The residue to look at first in this site is an exposed arginine on a loop, with more arginines on the strands around it. The target is a GIY-YIG domain-containing protein from Gammaproteobacteria bacterium SG8_31, and the binder is a 94-residue helical minibinder. Structures and outcomes alike are computed here, not measured, so every gain, loss or tie is an estimate.

Target: MSTLDRIPPCSGTYILKFHLGRDRNIRIGALGPLKFSSGVYLYVGSALGPGGLRARLKHHLATSPRPHWHADYLRRYSRLSSVWLSAGTDRRECSWTAMLSELPQIESFGHGFGSSDCRCPSHLLRVVGPASQLRRTIGEHLPQQAVRIRL

Starting binder: NEIKDALNFLIKDWFEKFIELYKEYKKSGESYEDFKKEILKIFKNEFRKSFQSFFDDVLDEVDDEELRKEIKKELKSLYEELKQALEDLLKAVQ

That arginine is R22. On the target it sits beside G21 and D23, near R24 and R79, with R148 and R150 further along the strands and a loop from G129 to Q133 on another side. The starting binder meets this positive surface with acids: D13 on helix 1 pairs with R22 and R24, while D57, D60 and E61 on helix 2 face K17, R79, R148 and R150 of the target. Both chains have a K17, so I say whose each time. Each heading names the substitution, so try a guess before reading on.

## Round 1: K to R at position 17

This substitution is predicted to bind more weakly than the parent sequence, which stays as it was. Binder K17, on helix 1, lies against target R22 despite the matching charge. Arginine sits in the same place with the same clash of charge, so the swap probably relieves nothing. Two hydrogen bonds also disappear elsewhere: one from the backbone of D13 to R22, and one from the side chain of D56 to the backbone of A131.

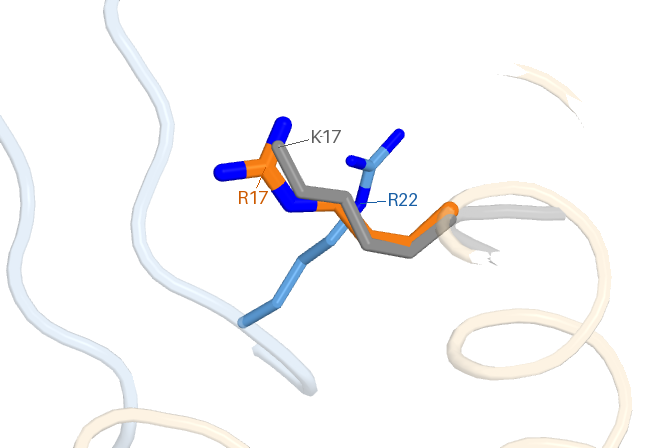
K to R at binder position 17, beside target R22, with the old side chain in gray, the new one in orange and the target residue in blue. In every panel, a dashed line is a polar contact in that particular model; a bond that most other predictions lack is treated as absent in the text.

## Round 2: E to P at position 2

Here the prediction is a tie, and the parent sequence is kept. E2, near the start of helix 1, rests on target R150. Proline only grazes R150 and L151, and some contacts of D56 and L59 with the 131–132 loop go too. As the prediction hardly moves, the original contact at this end of the helix probably contributes little.

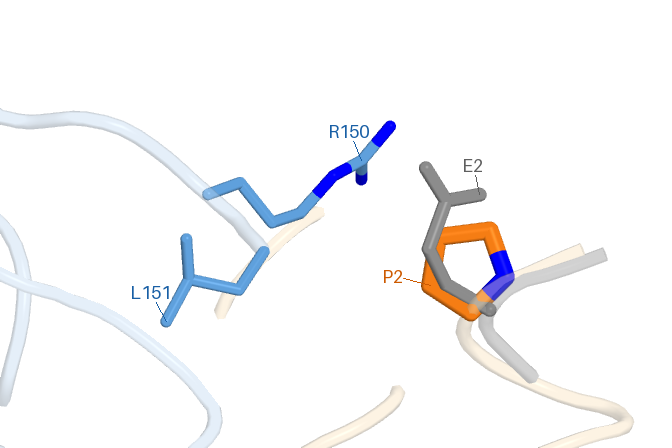
E to P at binder position 2, with target R150 and L151.

## Round 3: D to N at position 13 and D to Q at position 60

Together these are predicted to diminish binding by a large margin, so neither is carried forward. In the parent sequence, D13 forms salt bridges with R22 and R24 and hydrogen bonds with R22. D60, on helix 2, pairs with target K17 and bonds to the backbone of L134 and R135. The model gives no reliable placement for the new side chains. Both substitutions remove a negative charge facing positive residues, a likely reason for the drop, but the pair can't be split.

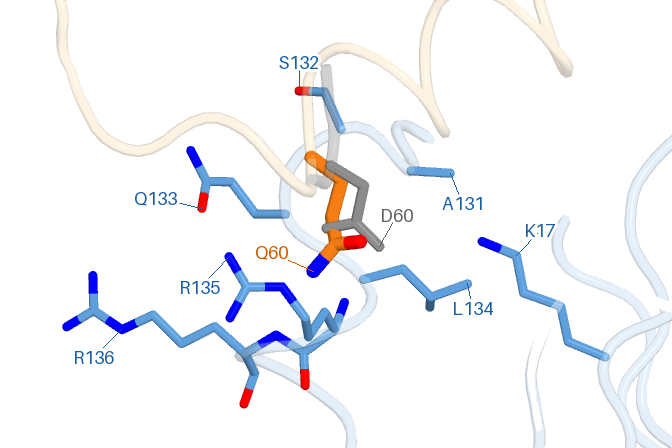
D to Q at binder position 60, laid onto the earlier design's pose, with target K17, A131, S132, Q133, L134, R135 and R136.

## Round 4: D to F at position 56 and D to N at position 57

This pair comes out far behind in the prediction, and the parent sequence stands. D56 had bonded to the backbone of A131 and rested on S132; D57 had formed salt bridges with target K17 and R79 and lain against H19. No dependable pose comes back, so the new contacts are unknown. Losing two acids beside a basic patch is a plausible cause, though which loss matters more is open.

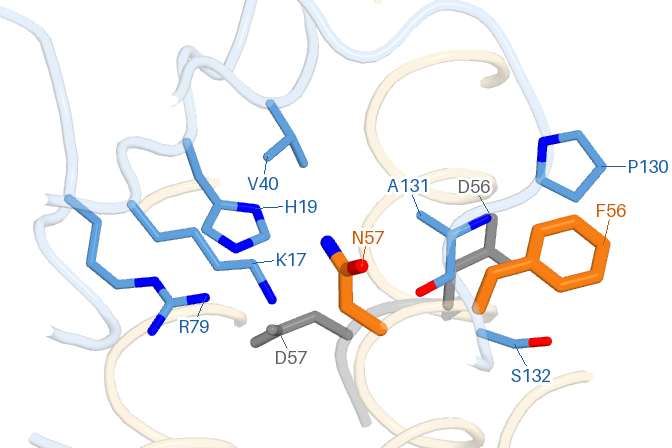
D to F at binder position 56 and D to N at position 57, laid onto the earlier design's pose, with target K17, H19, V40, R79, P130, A131 and S132.

## Round 5: L to N at position 10 and K to D at position 17

The two substitutions together are predicted to destabilize the complex severely; both are dropped. On paper, an aspartate next to target R22 replaces a repulsion with an attraction. L10, one of helix 1's greasy residues, only brushes G21 beforehand. The modelled complex can't be trusted in detail, so the contacts don't explain the result. One possibility is that the polar asparagine suits position 10 poorly, but nothing here separates the two.

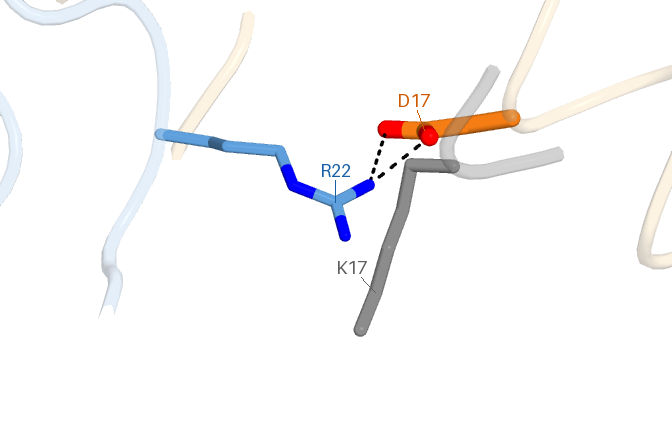
K to D at binder position 17, with target R22.

## Round 6: D to S at position 60 and E to D at position 61

This double substitution is predicted to bind far more weakly, and the parent sequence is unchanged. D60 gives up its charge, and with it the means to pair with target K17. E61, which had formed salt bridges with R148 and R150, keeps its charge but on a shorter side chain. Lost charge and lost reach may both count; without a clear pose, the blame can't be divided.

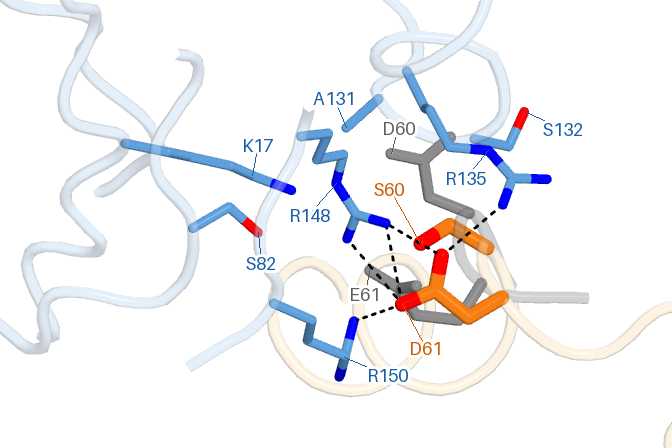
D to S at binder position 60 and E to D at position 61, with target K17, S82, A131, S132, R135, R148 and R150.

## Round 7: E to Y at position 46

On its own, this substitution is predicted to diminish binding greatly, so E46 remains. That glutamate, on helix 2, lies against target D23, an acid beside an acid. Removing the like charge might look helpful, yet it isn't in the prediction. Tyrosine's bulk may be hard to fit here, but no firm pose is available to show it.

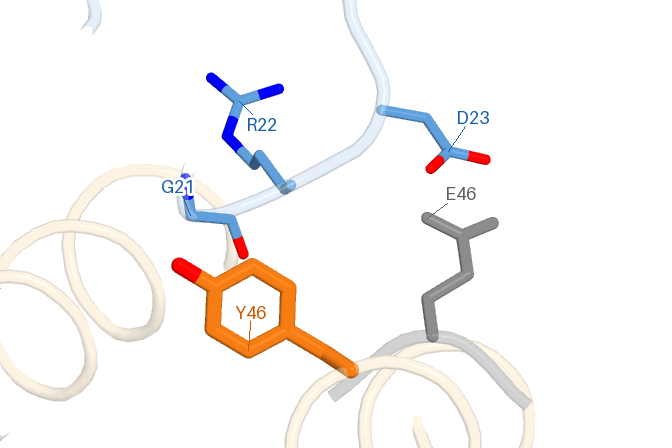
E to Y at binder position 46, laid onto the earlier design's pose, with target G21, R22 and D23.

## Round 8: K to Y at position 17 and R to K at position 68

The pair comes out behind in the prediction, and neither substitution is kept. Y17 still lies against target R22, now without the charge clash. K68, on helix 3, loses the hydrogen bond that R68 had made to S132. Some contacts appear, including a salt bridge from E61 to target K17, but D13 loses both of its hydrogen bonds to R22. Those losses may outweigh the gains.

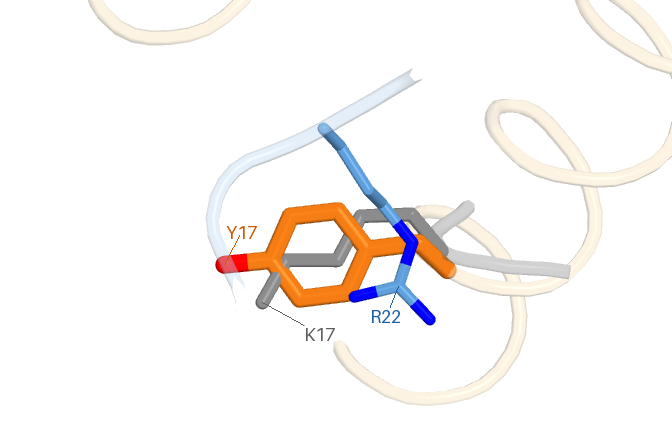
K to Y at binder position 17, with target R22.

## Round 9: F to D at position 9 and D to Y at position 56

Together these are predicted to destabilize the complex by a wide margin; the parent sequence carries on. F9, on helix 1, had covered S78 and R79, while D56 had held the loop at A131 and S132. The pair trades an aromatic for an acid in one place and an acid for an aromatic in the other. The model settles on no clear pose, so the share of each stays unknown.

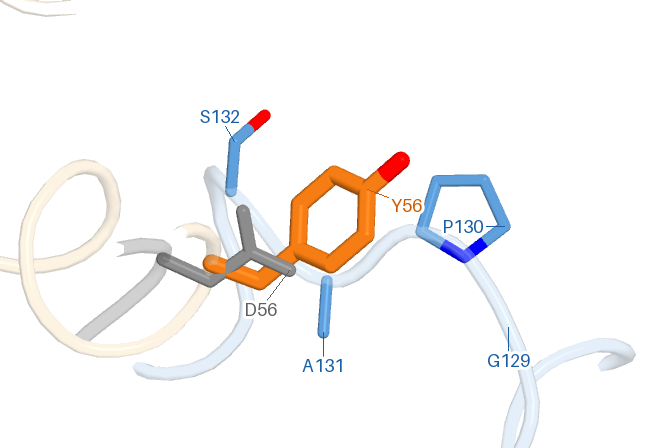
D to Y at binder position 56, with target G129, P130, A131 and S132.

## Round 10: R to Q at position 68

This one is predicted to bind more weakly, and R68 stays. Glutamine is polar but shorter and uncharged, and it keeps no lasting contact with the target, whereas arginine had bonded to S132. Reach is the likely difference. L59 also loses its contact with S132, and D56 its bond to A131.

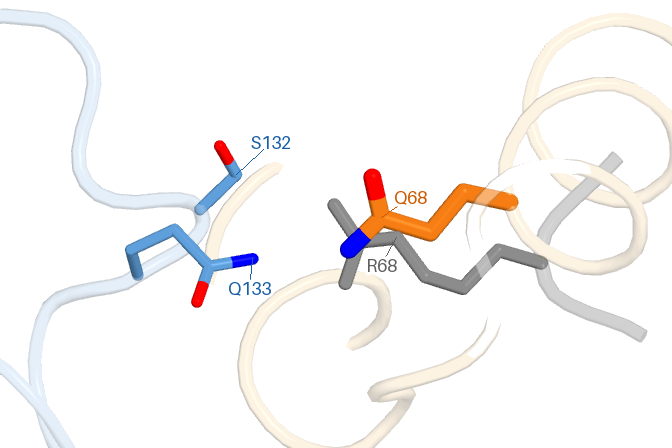
R to Q at binder position 68, with target S132 and Q133.

## Round 11: F to W at position 9

This substitution is predicted to bind more tightly, so W9 joins the parent sequence. Phenylalanine had covered S78 and R79; tryptophan covers both and reaches G21 as well. The larger aromatic surface probably helps, enough to offset the loss of side-chain hydrogen bonds from D13 to R22 and from D56 to A131.

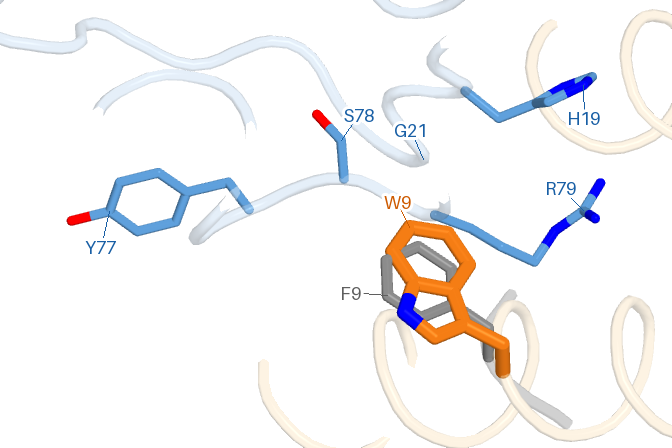
F to W at binder position 9, with target H19, G21, Y77, S78 and R79.

## Round 12: K to H at position 17

Against the new parent sequence, this comes out behind in the prediction, and the lysine is retained. Histidine actually gains a hydrogen bond to target R22, W9 reaches Y77, and F54 meets H19. Yet D13 loses its backbone hydrogen bond to R22 and its close packing there. The weakened D13 contact may be the cost.

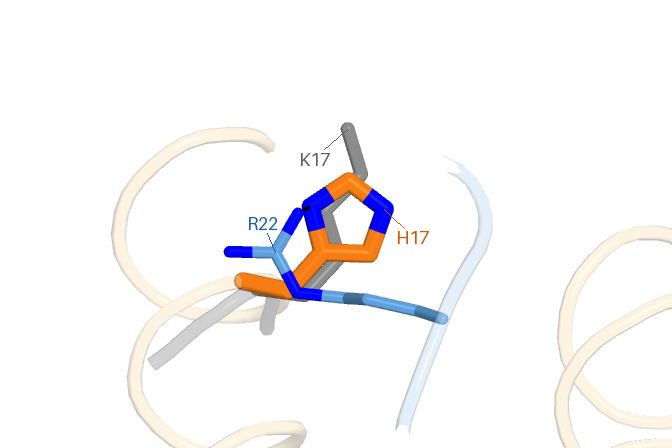
K to H at binder position 17, with target R22.

## Round 13: D to G at position 13 and D to R at position 57

The pair is predicted to bind far more weakly, and the parent sequence holds. The binder is modelled in a different place: R57 now pairs with target D5 and lies on M1 and S2, while G13 just skims P8 and C10. Removing one acid and reversing the charge of another probably leaves the binder poorly matched to the basic patch.

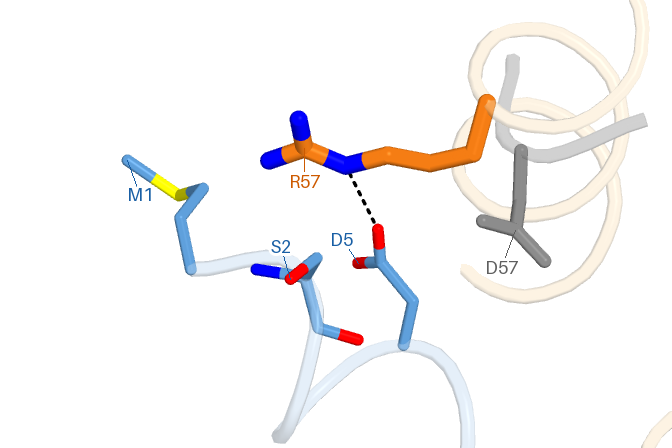
D to R at binder position 57, with the old binder laid onto the new pose, and target M1, S2 and D5.

## Round 14: R to L at position 68

This substitution is predicted to diminish binding, so R68 remains. In the current parent sequence R68 only skirts S132 and Q133, and leucine makes no stable contact at all. F54 gains contacts with H19 and R79, but W9 loses G21 and D57 loses H19. A short, greasy side chain probably can't replace arginine's reach.

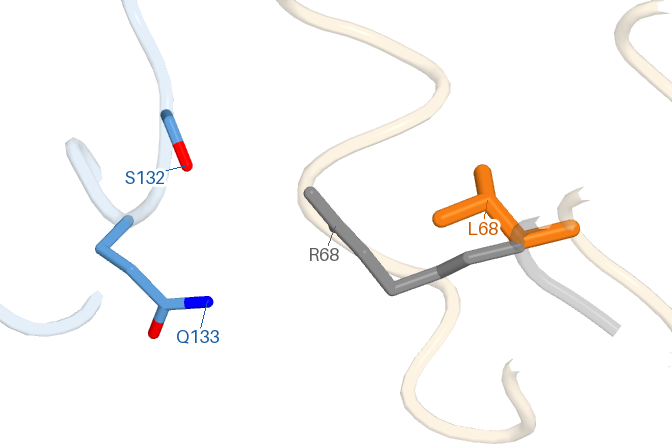
R to L at binder position 68, with target S132 and Q133.

## Round 15: L to F at position 10 and S to L at position 53

Together these are predicted to boost binding by a large margin, and both are carried forward. F10 lies firmly on G21, where leucine had only brushed it. L53, on helix 2, moves from light touches on H19, G39 and V40 to a solid contact with G129. W9 and F54 now both meet H19. D57 loses its salt bridge with R79, so added nonpolar contact is the likelier source of the gain, though the two substitutions can't be ranked.

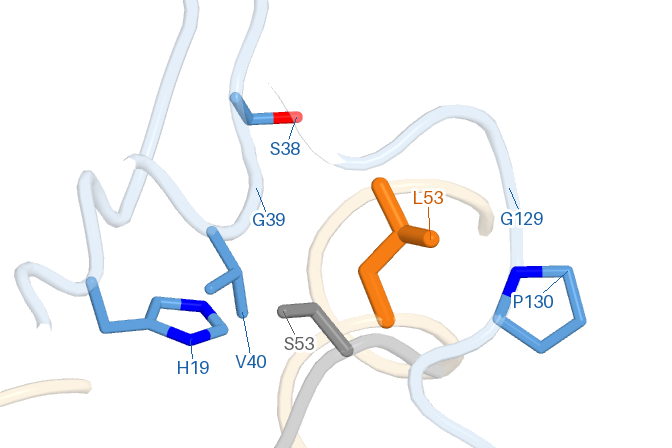
S to L at binder position 53, with target H19, S38, G39, V40, G129 and P130.

## Where the design ends up

The round 15 sequence is the overall best, with W9, F10 and L53 as its changes, and it is predicted to bind far more tightly than the starting binder.

Final binder: NEIKDALNWFIKDWFEKFIELYKEYKKSGESYEDFKKEILKIFKNEFRKSFQLFFDDVLDEVDDEELRKEIKKELKSLYEELKQALEDLLKAVQ

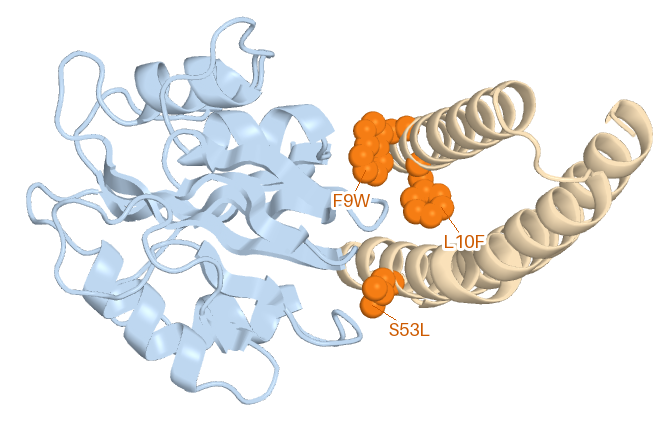
The whole final complex, with the target in pale blue, the binder in pale orange and the side chains that differ from the start as orange spheres.

## What this target wants from a binder

The predictions favor acids facing the arginines and target K17: D13 toward R22 and R24, D57 and D60 toward K17, and E61 toward K17 and R148. Every substitution tried at these four positions came out far behind, but always in a pair, so the weight of each is uncertain.

Between the acids, they favor broad nonpolar side chains: tryptophan at position 9, and, as a pair, phenylalanine at 10 and leucine at 53. At position 68, keep arginine: glutamine and leucine each fall short alone, as does lysine alongside a second change.

Don't assume that removing a like charge helps. Binder K17 beside R22 outperforms arginine and histidine alone, and tyrosine and aspartate in pairs, while E46 beside D23 far outperforms tyrosine. Position 2 seems tolerant, at least of proline. Above all, avoid stripping acids from the basic patch.